# Nanobody mutations against an archaeal DUF424 family protein

The target is a DUF424 family protein from Archaea: MVKKVYLKKYESGGEILVAVCDENLLGKRFTEGKLVLDVKKEFYGGTLVTIDEAIRELKKATIANIVGENIVREALKEGLIHEEAILWVSNIPHAQIVKIKYPFI

The starting nanobody, numbered sequentially along its chain, is: QLQLVESGGGLVQAGGSMRLSCAASGSIINSWMGWHRQAPGKQRELVAAIGYALEIYDDSVKGRFTISRDNTKNTVYLQMNSLKVEDTAVYYCARTDTIYGLNSDYWGQGTQVTVSS

The predicted pose of the binder on its target:
């Protein structure tokens, strides 16, 4: 069965932020020690897409914000994030990616 | 250059509530934002920080304070409930480039919160 993810795009001041969370995490809140991971519907609750579709949109984004084992694993496999950039809260992985935009690179 | 302006501070009785606001002069969408406080004669300490999905709270305020943000207004909030005299401090809004809020590069001028018994 193909795993799905929620994807929502935001555009502000020349930035393109793509927020992605695993389907089963939308609207859930996790707490571990001082950390709270809150997978808010208003931020992540966009379109339900395949992981392949989400990866394509993440490659176009200037900022990526991803939550969940399925999307984080695929982003690692695709080289979009470093393993050291992953924060774990109650065994749920979260990562944020900021791409540097330079016209001469 | 980013400017941060805090508001909402004042005098409140113990057990009361107060909401602080921090208005940013530019986009904060790609930033960790935080609230810090400094009591008289003490070091500045992190109170709470927020990315998007991640929130961090100091143990002394967890369950009583809630950090939130509105990226369309470039504003960060601190809702403070069940206030105690030991919460008396100047509260500072800060932007940080780290996910733990340890290295802030922009600071507001602060707003005084005084909790009376």
């Amino acid at each position: 069965m193909v795993k799905k993810v929620y994807l929502k795009k935001y555009e502000s001041g020349g930035e393109i932020l793509v927020a992605v969370c695993d389907e089963n995490l939308l609207g859930k809140r996790f707490t571990e020690g001082k950390l709270v991971l809150d997978v808010k519907k208003e931020f992540y609750g966009g379109t339900l897409v395949t992981i392949d579709e989400a990866i394509r949109e993440l490659k176009k984004a200037t900022i990526a914000n991803i939550v969940g084992e399925n999307i984080v694993r695929e982003a690692l496999k695709e080289g979009l994030i470093h393993e050291e950039a992953i924060l774990w809260v109650s065994n749920i992985p979260h990562a944020q990616i900021v791409k540097i935009k330079y016209p001469f690179i | 250059q980013l400017q941060l302006v805090e508001s909402g501070g004042g005098l409140v009785q113990a057990g009361g509530s107060m909401r602080l606001s921090c208005a940013a002069s530019g986009s904060i969408i790609n930033s960790w934002m935080g609230w810090h406080r400094q009591a008289p004669g003490k070091q500045r300490e992190l109170v709470a920080a927020i990315g998007y999905a991640l929130e961090i709270y100091d143990d002394s305020v967890k369950g009583r304070f809630t950090i939130s943000r509105d990226n369309t207004k470039n504003t960060v909030y601190l809702q403070m409930n069940s206030l105690k005299v030991e919460d008396t401090a100047v509260y500072y809004c800060a932007r940080t480039d780290t996910i733990y809020g340890l290295n802030s590069d922009y600071w507001g001028q602060g707003t005084q919160v005084t909790v009376s018994s």

Every structure and every gain, loss or tie described here is computed rather than measured.

## A53H + I56Q

What happens when two nonpolar CDR2 residues turn polar?

The binder's Ala53 hydrogen-bonds backbone to backbone with target Asp38 and rests against target Tyr44, while its Ile56 touches target Leu35. The pair is predicted to be very harmful. No reliable binding pose emerges; histidine may crowd the alanine's space, but either mutation could be responsible.

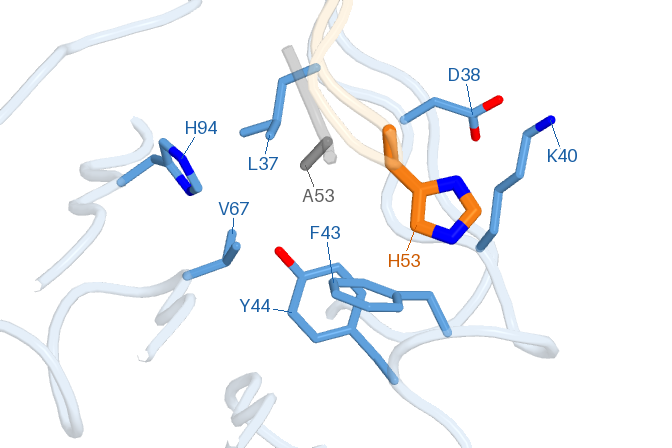
A53H near target Asp38, Phe43 and Tyr44, with the old side chain gray, the new one orange and target residues blue. These views use one predicted model apiece and draw its polar contacts as dashes; some don't hold up in repeat predictions, and the text doesn't count them.

## W32Y + I56R

How does arginine fare at position 56, alongside a smaller ring in CDR1?

Binder Trp32 only grazes target Gln96, and binder Ile56 lies against target Leu35. This combination is predicted to be very helpful, and the mutant becomes the best design so far. Tyr32 stays peripheral, whereas Arg56 lies along both Lys34 and Leu35 of the target. Binder Asp59 gains a salt bridge to that lysine, and binder Ile99 reaches that leucine. Better coverage of this patch may explain the gain, though neither mutation is tested alone.

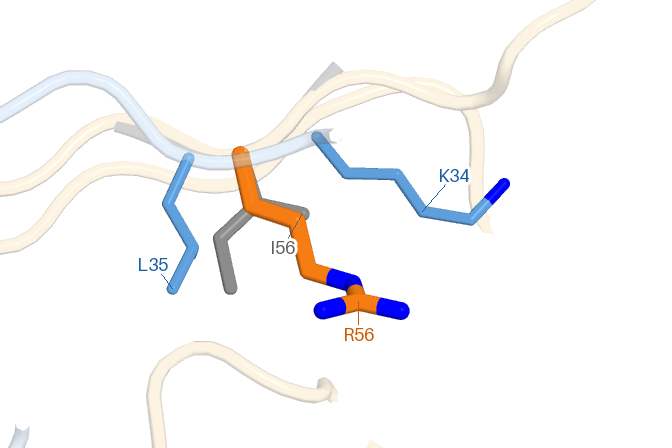
I56R beside target Lys34 and Leu35.

## E55P

What does proline do within CDR2?

Binder Glu55 forms a salt bridge with target Arg29 and a backbone hydrogen bond with target Val36. Proline is predicted to be severely harmful, leaving no dependable pose. It lacks both a charge and a backbone amide hydrogen, so it probably disrupts both interactions.

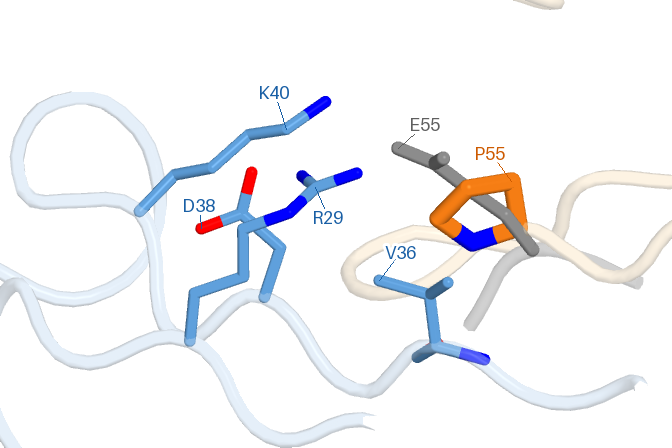
E55P laid onto the earlier design's pose, near target Arg29, Val36 and Asp38.

## I29E + A53R

How do charges fare at two nonpolar contacts?

Binder Ile29 touches target Tyr10, and binder Ala53 meets target Asp38 and Tyr44. Together the mutations are predicted to be very harmful. The mutant cannot be placed with confidence, so buried charge or excess bulk is only a possible cause.

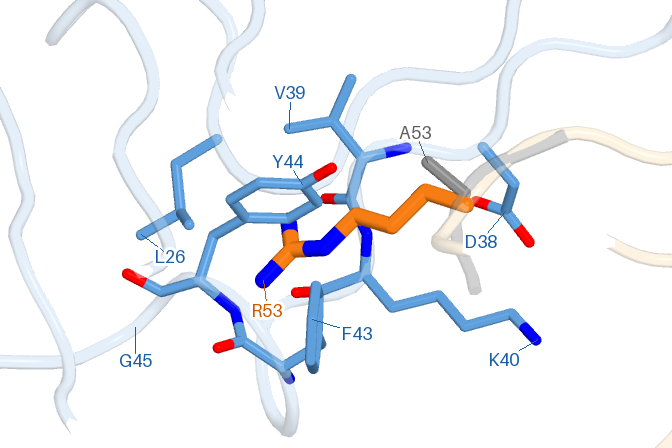
A53R superimposed on the earlier design's pose, near target Asp38, Lys40 and Tyr44.

## I29L + T96S

What comes of two conservative swaps?

The binder's Ile29 leans on target Tyr10, while its Thr96, in CDR3, has no lasting target contact. The pair is predicted to be helpful, and both mutations are carried forward. Leu29 shifts onto target Leu17 and Ile63, while Ser96 stays out of contact and binder Leu54 loses target Leu37. Leucine's shape may suit the hydrophobic strand surface, although serine could contribute indirectly.

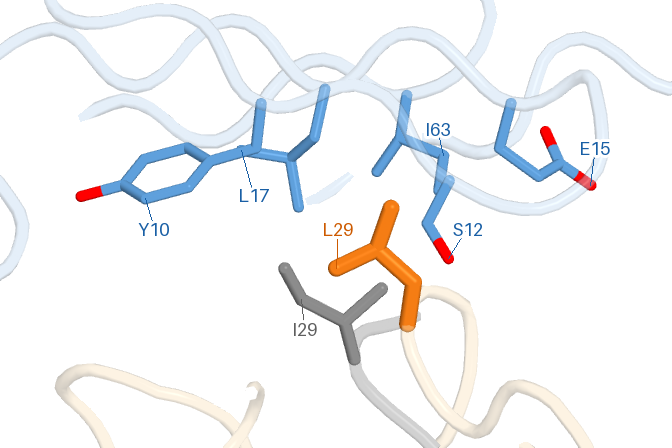
I29L among target Tyr10, Leu17 and Ile63.

## Y52F + Y100H

What follows when two tyrosines give way to other rings?

Binder Tyr52 touches target Leu17, Phe43 and Gln96, while binder Tyr100 just brushes target Leu87. The change is predicted to be harmless but no real gain, so it is not kept. Phe52 retains the leucine and phenylalanine contacts, and His100 makes no steady contact, suggesting that neither hydroxyl is essential.

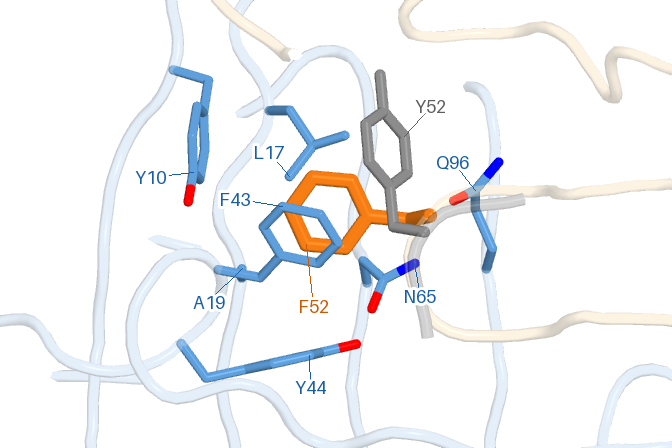
Y52F near target Leu17, Phe43 and Gln96.

## L29I + A53G

What if isoleucine returns and alanine loses its methyl group?

Binder Leu29 contacts target Leu17 and Ile63, and the methyl of binder Ala53 meets target Tyr44. The combination is predicted to be highly harmful. Ile29 moves back to target Tyr10, while Gly53 keeps the backbone bond to target Asp38 but loses Tyr44. Poorer packing at either site, or glycine's flexibility, may be the cause.

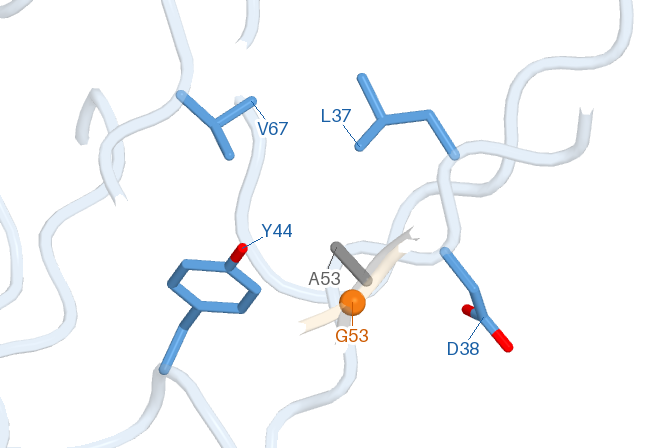
A53G beside target Asp38 and Tyr44.

## E55D + I99Y

How does a shorter acid combine with a larger CDR3 residue?

In the best design so far, Glu55 rests on target Val36 and pairs with target Lys40, while Ile99 touches target Leu35. These mutations are predicted to be very harmful. Asp55 keeps the backbone bond and salt bridge but loses the packing against Val36, and Tyr99 trades Leu35 for target Leu87. Both plausibly loosen the hold on the same target strand.

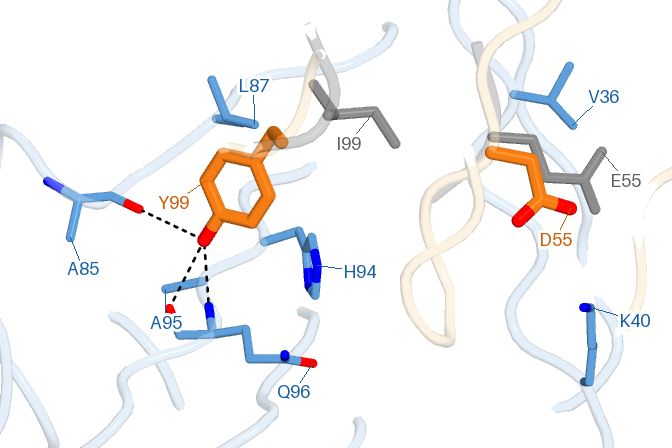
E55D + I99Y with target Val36, Lys40 and Leu87.

## E55V + R56W

What happens when two charged residues become hydrophobic?

Binder Glu55 engages target Val36 and Lys40, and binder Arg56 covers target Lys34 and Leu35. The exchange is predicted to be strongly harmful. Trp56 keeps both neighbors, but Val55 retains only its backbone bond. The lost salt bridge and packing may outweigh any relief from removing an acid near target Asp38.

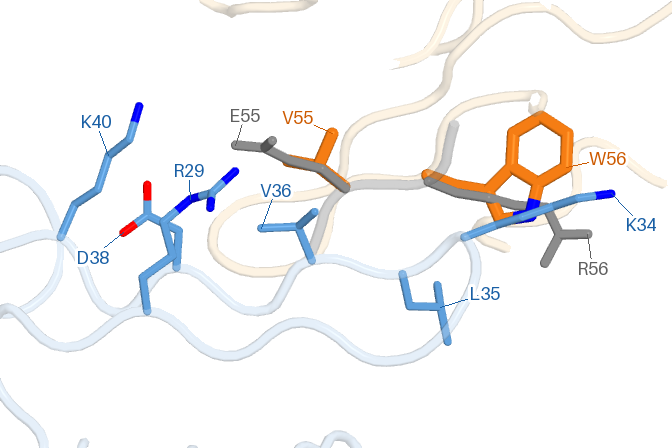
E55V + R56W near target Lys34, Leu35, Val36 and Lys40.

## R56K

How does lysine compare with arginine?

Binder Arg56 stretches across target Lys34 and Leu35. Replacing it is predicted to be harmful. Lys56 touches the same residues, so the contacts do not explain the drop, but positive charge alone seems insufficient.

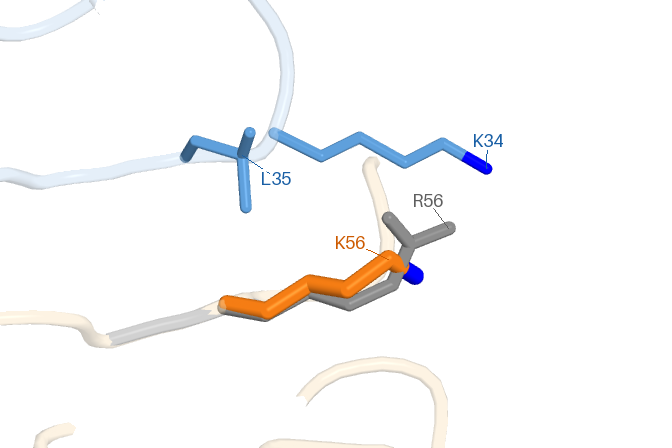
R56K next to target Lys34 and Leu35.

## Y32E + L54S

What do an acid and a small polar residue do near target His94?

Binder Tyr32 skims target His94 and Gln96, while binder Leu54 sits against target Leu87 and His94. The pair is predicted to be very harmful, and no trustworthy pose results. Losing leucine's hydrophobic bulk is a plausible cause, though the new charge may also matter.

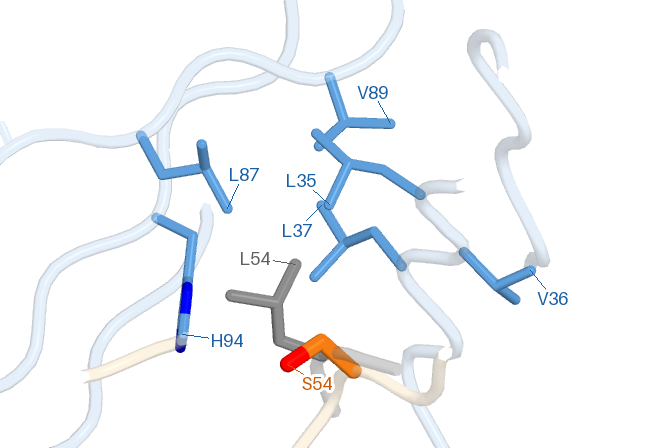
L54S among target Leu37, Leu87 and His94.

## Y52R + R56T

What if arginine appears at position 52 and leaves position 56?

Binder Tyr52 contacts target Leu17, Phe43 and Gln96, and binder Arg56 contacts target Lys34 and Leu35. This rearrangement is predicted to be severely harmful. Arg52 keeps only Phe43, and Thr56 exchanges its packing for a hydrogen bond to the Lys34 backbone. Binder Glu55 also loses its packing and salt bridge, suggesting a poorer fit along CDR2.

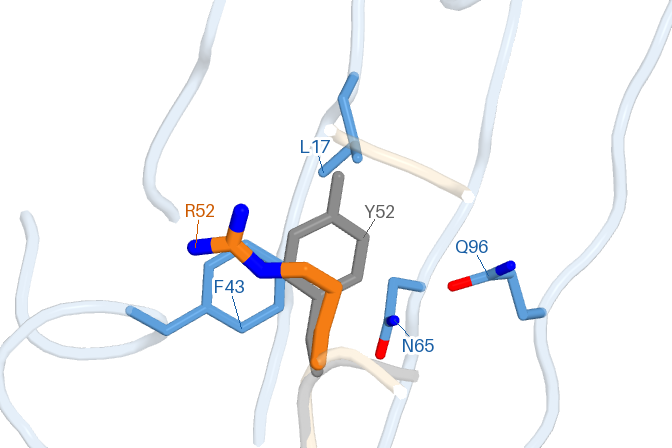
Y52R near target Leu17, Phe43 and Gln96.

## A53L

What does a larger hydrophobic residue do at position 53?

Binder Ala53 bonds to the backbone of target Asp38 and touches target Tyr44. Leucine is predicted to be very harmful. It reaches target Lys40, Phe43 and Tyr44, but binder Glu55 loses its salt bridge and packing, and binder Leu29 loses target Leu17. The added bulk probably shifts the binder off other contacts.

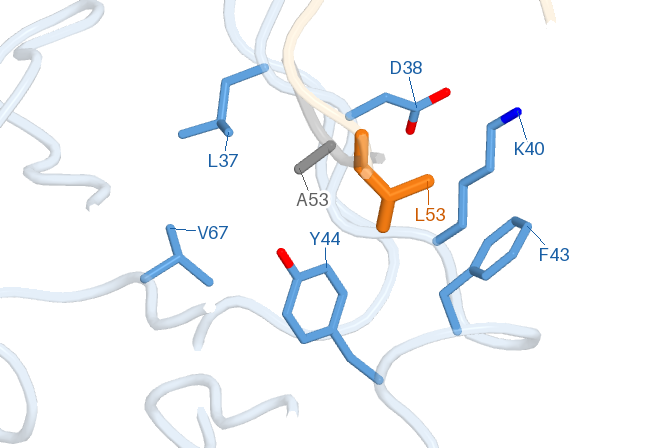
A53L against target Lys40, Phe43 and Tyr44.

## Y57R

How does a positive charge fare at position 57?

Binder Tyr57 makes a backbone hydrogen bond with target Lys34 and leans on target Val36. The mutation is predicted to be harmful. Arg57 preserves the bond but loses the valine contact and approaches target Arg29, where like charges probably repel.

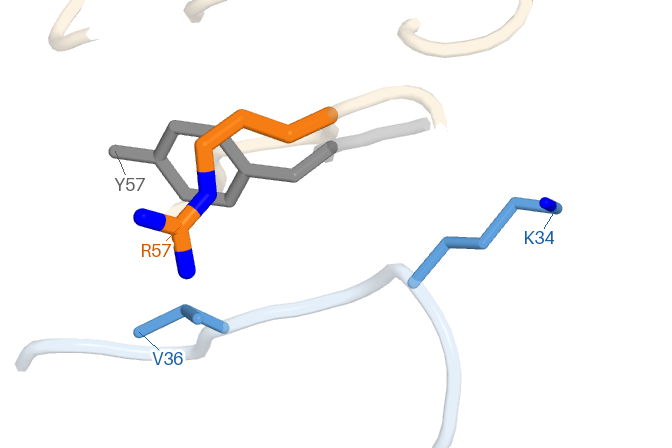
Y57R beside target Lys34 and Val36.

## Y52F + A53H

What comes of placing two rings side by side?

Binder Tyr52 meets target Leu17, Phe43 and Gln96, and binder Ala53 meets target Asp38 and Tyr44. The pairing is predicted to be highly harmful. Both rings make broad contact, and His53 hydrogen-bonds to Tyr44. Yet the binder's Leu29, Leu54 and Glu55 lose target Ile63, Leu87 and Lys40, respectively. As with A53L, local bulk may unsettle the wider interface.

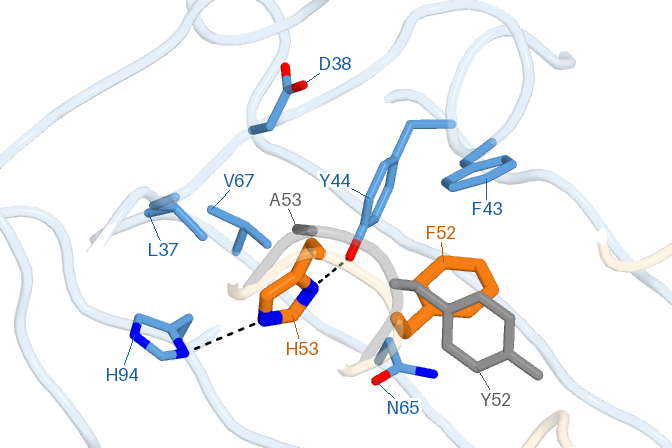
Y52F + A53H among target Asp38, Phe43, Tyr44 and Asn65.

## Y52N

What happens when a small amide replaces the ring at position 52?

Binder Tyr52 lies against target Leu17, Phe43 and Gln96. Asparagine is predicted to be helpful, making this mutant the best design so far. Asn52 keeps Phe43 and hydrogen-bonds to Gln96. The binder's Leu29 and Leu54 gain target Tyr10 and Leu37, respectively, although its Glu55 loses target Lys40. The new bond and closer seating of the two leucines may explain the benefit.

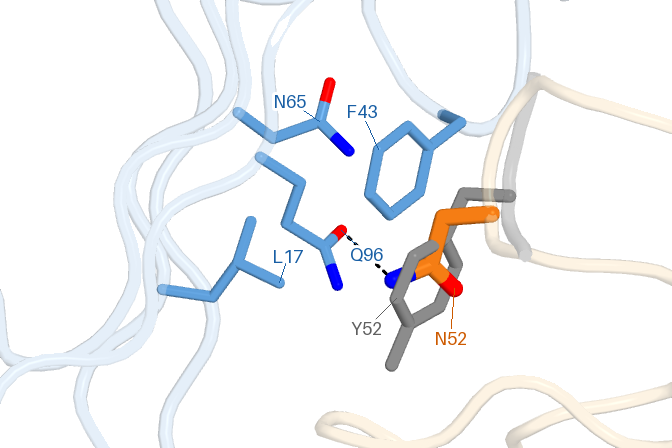
Y52N near target Phe43, Asn65 and Gln96.

## L29Y

How does an aromatic residue fare at position 29?

Binder Leu29 now touches target Tyr10 and Leu17. Tyrosine is predicted to be harmful. It keeps Leu17 but trades Tyr10 for target Ser12, which loses its hydrogen bond with binder Ser27. The ring probably fits this surface less neatly than leucine.

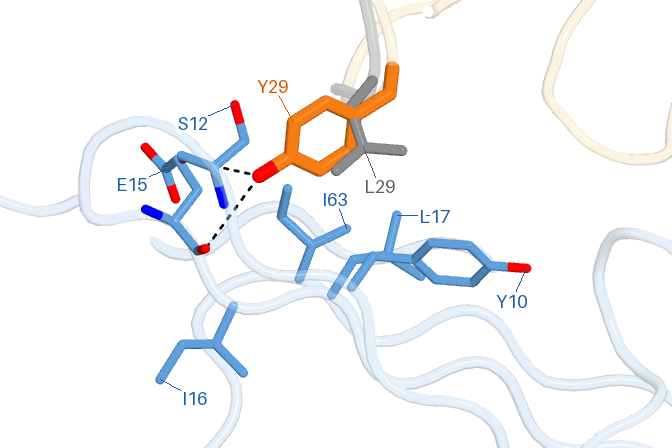
L29Y among target Tyr10, Ser12 and Leu17.

## I29L + W32Y + Y52N + I56R + T96S

The best design overall carries these mutations, has a confidently modelled interface and is predicted to be far better than the start: QLQLVESGGGLVQAGGSMRLSCAASGSILNSYMGWHRQAPGKQRELVAAIGNALERYDDSVKGRFTISRDNTKNTVYLQMNSLKVEDTAVYYCARSDTIYGLNSDYWGQGTQVTVSS

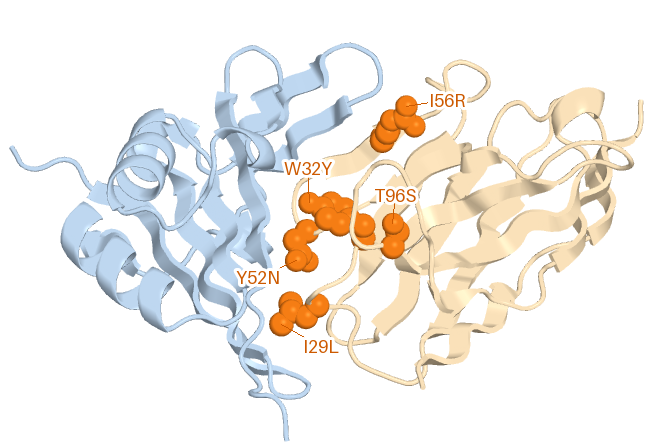
The final complex, with the target pale blue, the binder pale orange and side chains that differ from the start as orange spheres.

What does this target want from a binder?

The predictions favor a CDR2 running alongside the target's backbone, with binder Ala53, Glu55 and Tyr57 hydrogen-bonded to target Asp38, Val36 and Lys34, respectively. Single mutations support a small amide at binder position 52, compact alanine at 53, arginine over lysine at 56, tyrosine over arginine at 57, and leucine over tyrosine at 29 in CDR1.

Evidence mostly from paired mutations also favors hydrophobic Leu54 against target Leu37, Leu87 and His94, Glu55 within reach of target Arg29 or Lys40, and Ile99 against target Leu35. The separate contributions of binder Tyr32 and Ser96 remain unresolved.

The predictions disfavor bulk at binder position 53, proline at 55 and positive charge beside target Arg29. Extra contacts at one position appear to be a poor trade when they displace the rest of the interface.